Biochemist: The target is a DUF6673 family protein from Clostridia: MIINLNGVELDFDMTNVDFYEKYMENADDLDVAMNTELTDTEKEDYRKVVELFRDRCVAMKGFLDKLFGEGTGETVCGVKDDVEVCLDVYVAMCEGVAHDAQRLKKKFPGMNRAQRRAEKSK

The starting nanobody, numbered sequentially along its chain, is: QVQLQESGGGLVQAGGSLRLSCAASAAGLKFDLMGWYRQAPGKERAAAAAALSDGTTRAADSVKGRFTISRDNAKNTVYLQMNSLKPEDTAVYYCAAFRLGRNPDVYWGQGTQVTVSS

The predicted pose of the binder on its target:
Amino acid sequence: MIINLNGVELDFDMTNVDFYEKYMENADDLDVAMNTELTDTEKEDYRKVVELFRDRCVAMKGFLDKLFGEGTGETVCGVKDDVEVCLDVYVAMCEGVAHDAQRLKKKFPGMNRAQRRAEKSK
Amino acid sequence: QVQLQESGGGLVQAGGSLRLSCAASAAGLKFDLMGWYRQAPGKERAAAAAALSDGTTRAADSVKGRFTISRDNAKNTVYLQMNSLKPEDTAVYYCAAFRLGRNPDVYWGQGTQVTVSS
């Protein structure tokens, strides 16, 4: 399925075994980076806030590079570590991945996600 | 089984306010993103606002400054405070909850009608 991330069209294909493996290898690292919370004390330290923002930008770009090839993160998110852009890309990624999951459920009714992937790999 | 329960829709005069709520009945599930989507008659469903698990929010340009999304992770609940409502905001409003990670998925509410009269 083609997803659009910040105006860049990418082929998100969880039915391709190599792509599925790349997704599974990298999804947790992105999730950790995007869901890390600072304590109230840490939020008062601008260095901690800057570090979190940078880590999120790096994680988002790194995830895109792993899935779609080196340089994709900069093409989608830009060269700068712009938190606003990287978060908008993350939101679009969440929506795109979820729509692909729903598409596969409709295409293969009665199978769970792991079963659908296993059948494709045979 | 995940079910999303929406409430707070209704009829309101232009310039008025409404507060939408959506609770996810989910045994121990966490959602990377929760949001509100709307579909006006004859249009495609479009994002209105979204909240990440850390409380960071994003909003469509058409509703910035008027709509405020908030999220209570302990209750798996997302809220949409809608102020300065316009007839153009008339739509069915859907709650959605998104999971990423190893088992990506999306869950949708049934929708709640918001009607803004001129």

Structural biologist: Every structure and binding effect we discuss is a computational prediction, not a measurement.

Biochemist: Compared with the starting nanobody, does Asp32→Asn improve binding?

Structural biologist: Yes, predicted binding improves. In CDR1, Asp32 hydrogen-bonds to target Asn35 but sits near the negative Asp31. Neutral Asn hydrogen-bonds to target Asp31 and Tyr90 instead, probably replacing repulsion with attraction. This mutant becomes the baseline.

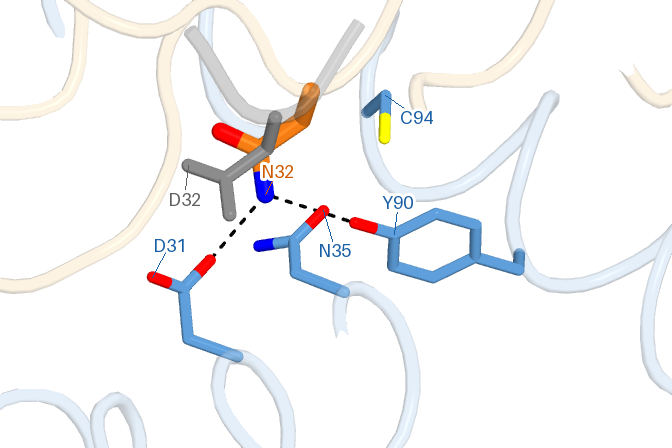
Asp32→Asn, with the old side chain gray, the new one orange, and target Asp31, Asn35 and Tyr90 blue. Dashes in these pictures mark polar contacts in a single prediction; the text goes by what most predictions agree on, which may be fewer bonds.

Biochemist: Should I expect Leu100→Asn to leave binding intact, or change it?

Structural biologist: Expect a change for the worse. In CDR3, Leu100 rests against target Tyr90, Cys94 and Val97, while Asn keeps only Cys94. A polar amide seems ill suited to this hydrophobic patch.

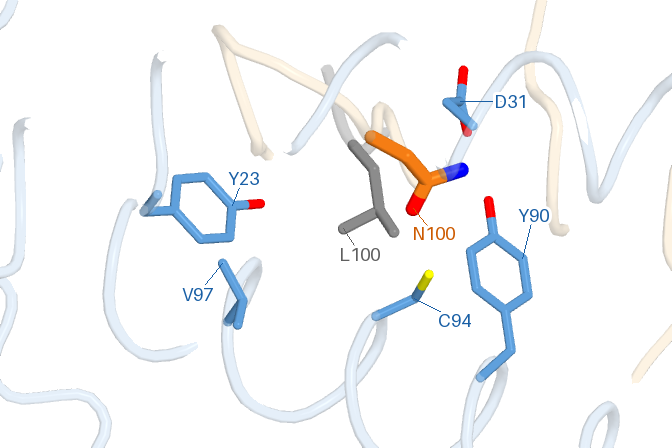
Leu100→Asn near target Tyr90, Cys94 and Val97.

Biochemist: Is Asn32→Asp/Asn103→Ser/Val106→Met better, worse or a tie?

Structural biologist: Worse, as modelled. In CDR3, position 103 has little contact either way, and Met106 adds target His99. Asp32 brings back the charge beside target Asp31, making it the likeliest culprit.

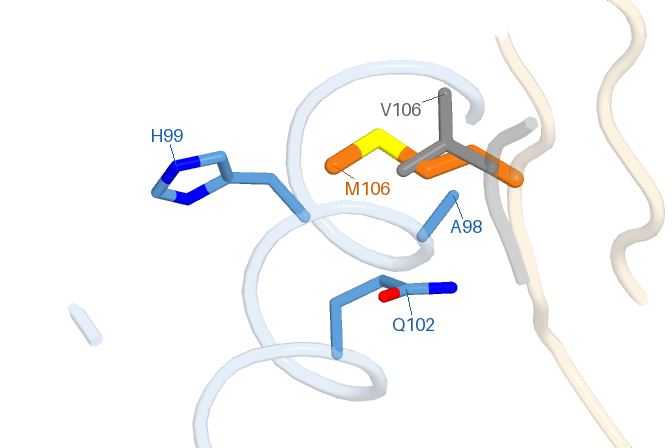
Val106→Met near target Ala98, His99 and Gln102.

Biochemist: Does Leu100→Phe weaken or strengthen the grip?

Structural biologist: It strengthens the predicted grip. The ring retains target Cys94 and Val97 and extends to Tyr23, Ala27, Leu30, Asp31 and Phe63, apparently filling a largely hydrophobic pocket better than Leu. Phe100 joins the baseline.

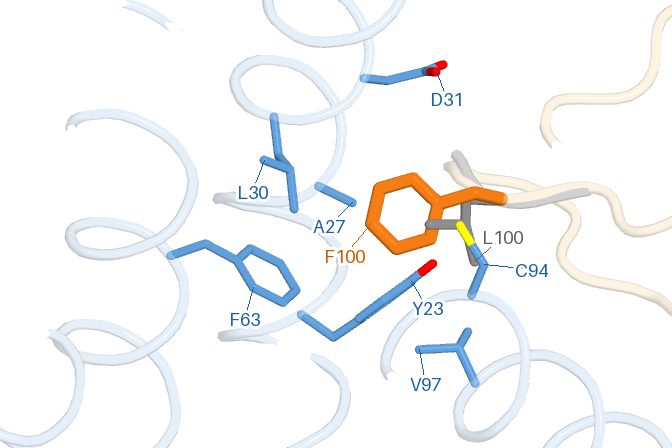
Leu100→Phe among target Tyr23, Leu30, Phe63, Cys94 and Val97.

Biochemist: Does Arg102→Lys improve on that baseline?

Structural biologist: No, predicted binding is on a par. At this CDR3 position, either positive side chain lies against target Met24 and forms a salt bridge with Asp28. The baseline keeps Arg.

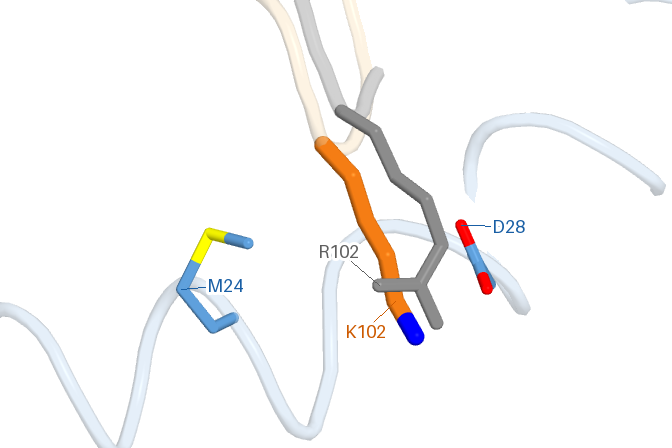
Arg102→Lys beside target Met24 and Asp28.

Biochemist: Would Asp54→Gly/Arg102→Lys/Val106→Leu leave binding intact?

Structural biologist: No, it is predicted to be far worse. In CDR2, Gly54 trades a salt bridge with target Arg56 for a backbone hydrogen bond to Asn35. Leu106 shifts its packing from target Gln102 to His99. Lys102 is neutral alone, so suspicion falls on the other two.

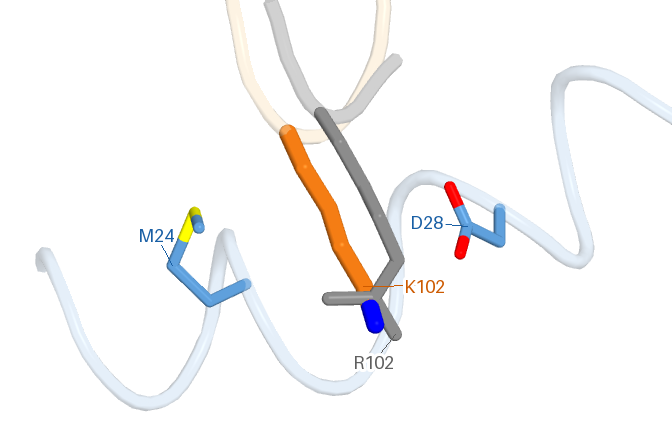
Arg102→Lys with target Met24 and Asp28.

Biochemist: How would you tag Thr56→Phe/Phe98→Tyr/Arg102→Lys: better, worse or tie?

Structural biologist: Better, by prediction. In CDR2, Thr56 hardly reaches the target, whereas Phe covers its Glu84, Leu87, Asp88 and Val91. In CDR3, Tyr98 retains target Glu95 and Ala98 and adds a hydrogen bond to His99. Lys102 preserves its salt bridge. The credit cannot be divided here, and all three enter the baseline.

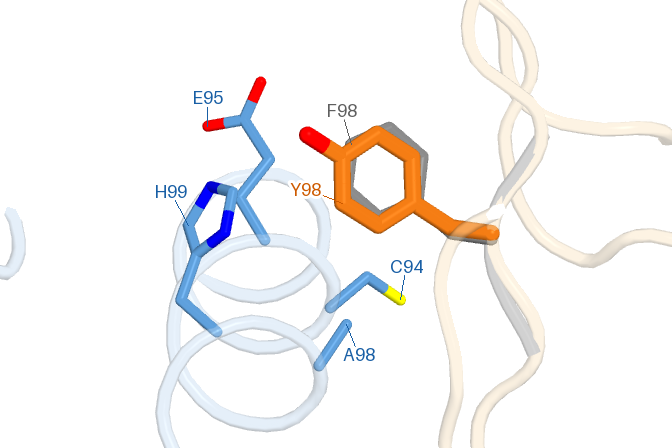
Phe98→Tyr near target Glu95, Ala98 and His99.

Biochemist: Does Gly101→Met loosen or tighten the hold?

Structural biologist: It loosens it greatly in the model. This CDR3 residue keeps its backbone hydrogen bond to target Tyr23, and Met adds contacts including Tyr23, Leu30 and Phe63. But the nanobody's Phe100 already uses that pocket and now loses target Tyr23, which suggests crowding.

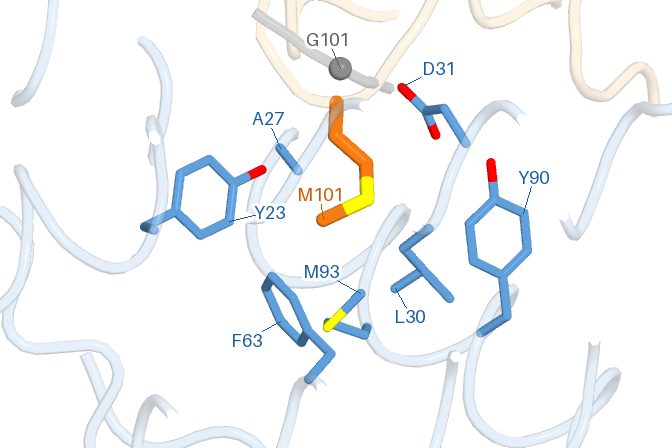
Gly101→Met among target Tyr23, Leu30, Asp31, Phe63 and Tyr90.

Biochemist: Is binding improved with Pro104→Leu?

Structural biologist: No, predicted binding falls sharply. Pro104 nestles against target Tyr23, Val97 and Ala101, while Leu keeps only Tyr23. Proline's compact ring may both fit this spot and hold CDR3 in shape.

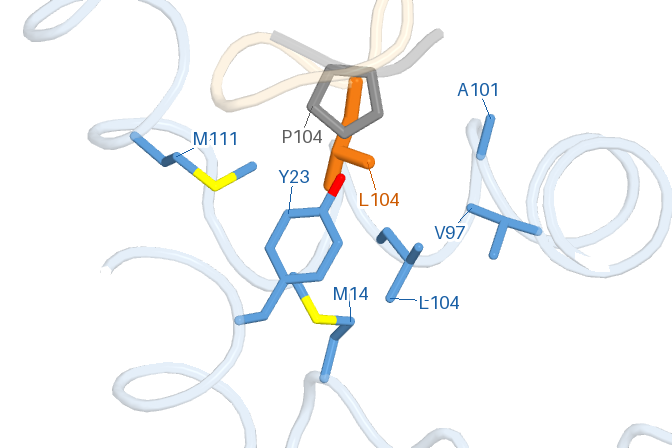
Pro104→Leu near target Tyr23, Val97 and Ala101.

Biochemist: Should I expect Phe56→Ser to alter binding?

Structural biologist: Expect it to stay essentially intact. Ser gives up the ring's contacts and only grazes target Leu87, so those contacts seem dispensable. That hints at Tyr98 as the source of the earlier gain. The baseline keeps Phe56.

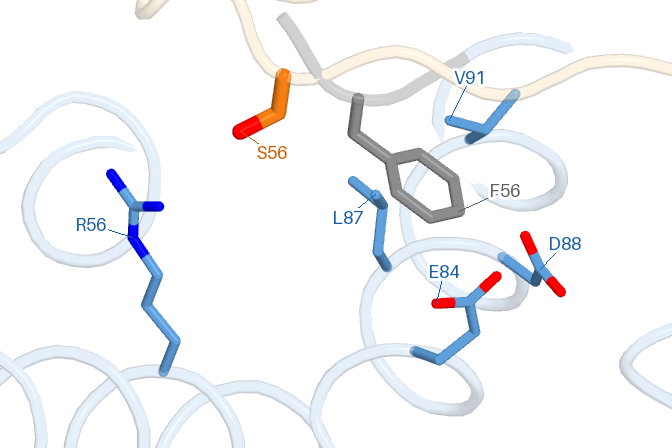
Phe56→Ser near target Glu84, Leu87, Asp88 and Val91.

Biochemist: And Phe56→Leu: better, worse or tie?

Structural biologist: A predicted tie. Leu leaves the ring's partners and touches target Phe53 instead. Position 56 appears tolerant, and the baseline stands.

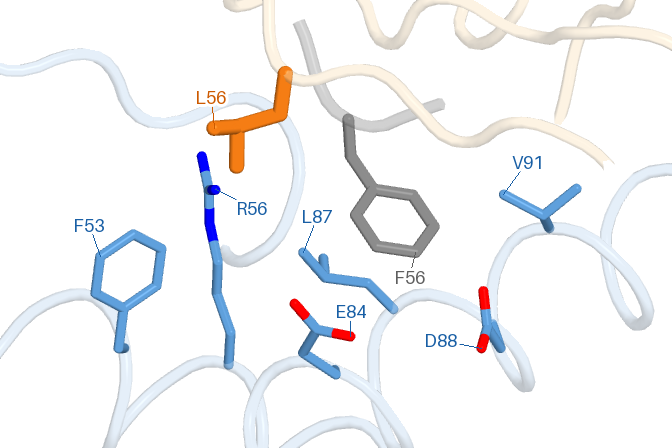
Phe56→Leu near target Phe53, Leu87 and Val91.

Biochemist: Does Tyr98→Trp/Pro104→Val/Asp105→Gln weaken or strengthen the grip?

Structural biologist: It weakens the computed grip severely. Trp98 exchanges target Glu95, Ala98 and His99 for Cys94, and Val104 swaps target Ala101 for Ala98. Gln105 loses a salt bridge to target Lys105 and a hydrogen bond to Gln102. Any of these CDR3 changes could contribute.

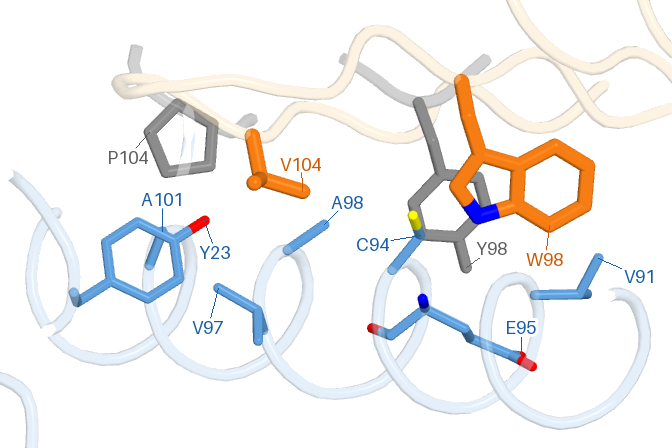
Pro104→Val/Tyr98→Trp near target Tyr23, Cys94, Glu95, Val97 and Ala98.

Biochemist: Does Asn32→Asp/Ser53→Pro/Arg58→Met bind better than the baseline?

Structural biologist: No, predicted binding declines. Asp32 again faces the like charge of target Asp31. In CDR2, position 53 remains peripheral, while Met58 keeps target Val91 but loses arginine's salt bridge and hydrogen bond to Asp88. Both charge changes plausibly hurt.

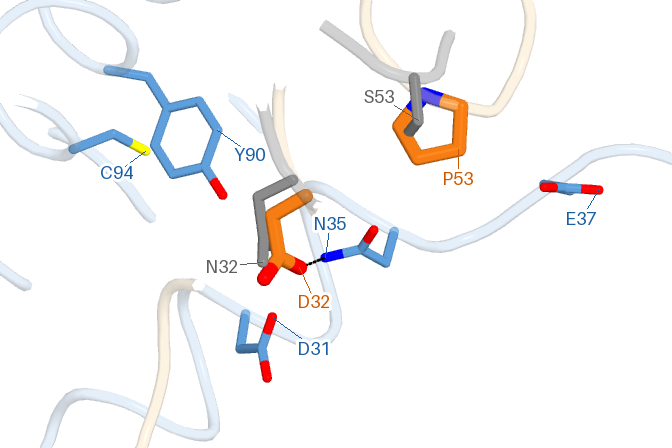
Asn32→Asp/Ser53→Pro near target Asp31, Asn35 and Glu37.

Biochemist: Will Ala50→Pro/Tyr98→Gln/Phe100→Met preserve binding or change it?

Structural biologist: Change it, much for the worse in the prediction. Pro50 in CDR2 gains firmer contact with target Val91, but Gln98 retains only target Ala98, and Met100 only Cys94 and Val97. Losing both aromatic rings probably matters, though a proline could also distort CDR2.

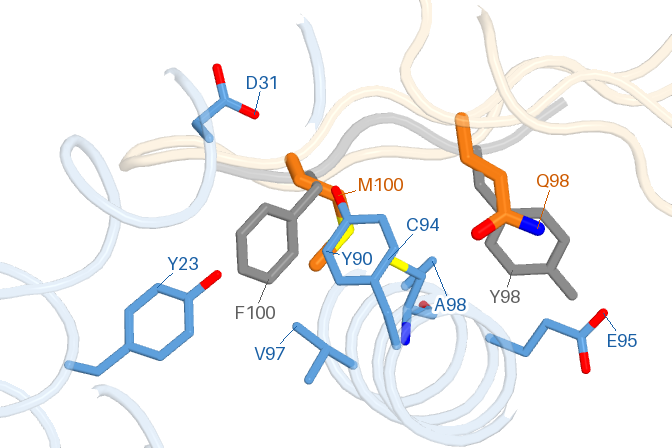
Phe100→Met/Tyr98→Gln near target Cys94, Glu95, Val97 and Ala98.

Biochemist: Which tag fits Tyr98→Phe/Phe100→Leu/Asp105→Glu: better, worse or tie?

Structural biologist: Worse, as computed. Phe98 cannot hydrogen-bond to target His99, and Leu100 retreats to target Tyr90, Cys94 and Val97. Glu105 still pairs with target Lys105 but loses Gln102. Undoing the Phe100 gain could be enough to explain this.

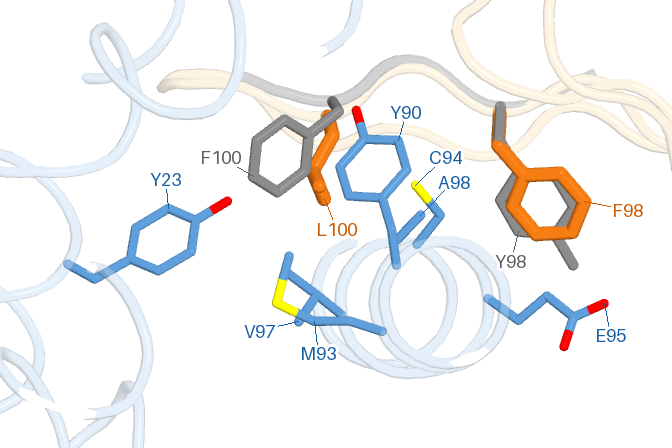
Phe100→Leu/Tyr98→Phe near target Tyr90, Cys94, Glu95, Val97 and Ala98.

Biochemist: Does Leu52→Arg/Phe56→Leu/Lys102→Arg tighten or loosen the hold?

Structural biologist: The modelled hold is far looser. In CDR2, Leu52 sits against target Leu87, Tyr90 and Val91. Arg loses Leu87 and brings a positive charge close to target Arg56. Since the other two exchanges are neutral singly, Arg52 is the probable cause.

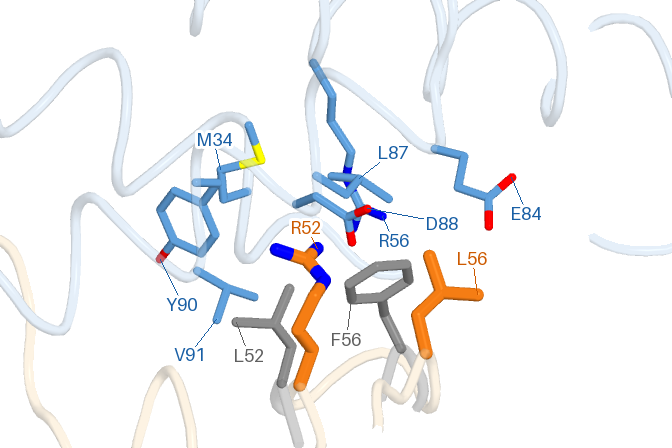
Leu52→Arg/Phe56→Leu near target Arg56, Leu87, Tyr90 and Val91.

Biochemist: Does Asn32→Tyr improve binding?

Structural biologist: No, predicted binding drops. The hydrogen bonds to target Asp31 and Tyr90 vanish, and the ring finds no lasting partner. Being uncharged is apparently not enough here, and the small amide fits better.

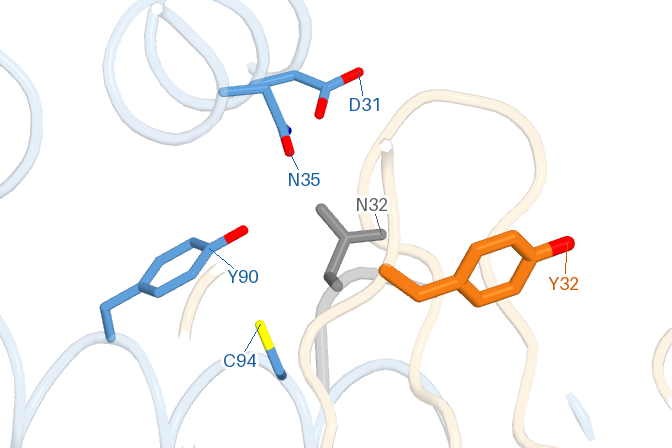
Asn32→Tyr near target Asp31, Asn35 and Tyr90.

Biochemist: Should I expect Tyr98→Arg to leave binding as it is?

Structural biologist: No, expect it to worsen. Arg still lies against target Glu95 and Ala98, but loses the hydrogen bond to His99 and forms no salt bridge with Glu95. The framework's Tyr37 also loses its packing against that glutamate.

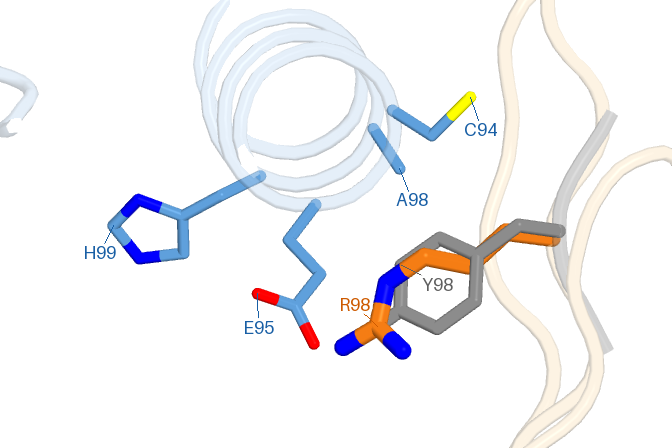
Tyr98→Arg near target Glu95, Ala98 and His99.

Biochemist: Which design comes out best overall?

Structural biologist: The baseline carrying Asp32→Asn/Thr56→Phe/Phe98→Tyr/Leu100→Phe/Arg102→Lys. It is predicted to bind far better than the start, with a confidently modelled interface.

Its sequence is: QVQLQESGGGLVQAGGSLRLSCAASAAGLKFNLMGWYRQAPGKERAAAAAALSDGFTRAADSVKGRFTISRDNAKNTVYLQMNSLKPEDTAVYYCAAYRFGKNPDVYWGQGTQVTVSS

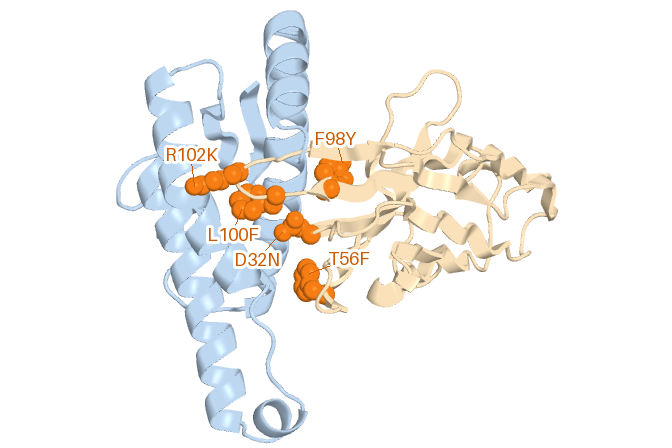
The final complex, with the target pale blue, the nanobody pale orange and side chains that differ from the start as orange spheres.

Biochemist: So what does this target want from a binder?

Structural biologist: The predictions favor a CDR3 that fits closely against its helices. Phe100 fills the pocket lined by target Tyr23, Leu30, Phe63, Cys94 and Val97, with Gly101 leaving it room and Pro104 fitting alongside. Tyr98 offers a ring to target Glu95 and Ala98 and a hydroxyl to His99. Outside CDR3, they favor a small neutral amide at 32, beside target Asp31, and hydrophobic Leu at 52.

Complementary charges surround this core: Lys or Arg at 102 for target Asp28, Asp54 for target Arg56, Arg58 for target Asp88, and Asp105 for target Lys105. Support for the last three comes only from combined substitutions.

The predictions argue against like charges near target Asp31 or Arg56, smaller or polar residues at 100, bulk at 32 or 101, and replacing Pro104 or Tyr98. Extra contacts alone guarantee nothing: Phe56 does no better than Ser, and Met101 touches more of the target than Gly yet is predicted to bind far worse.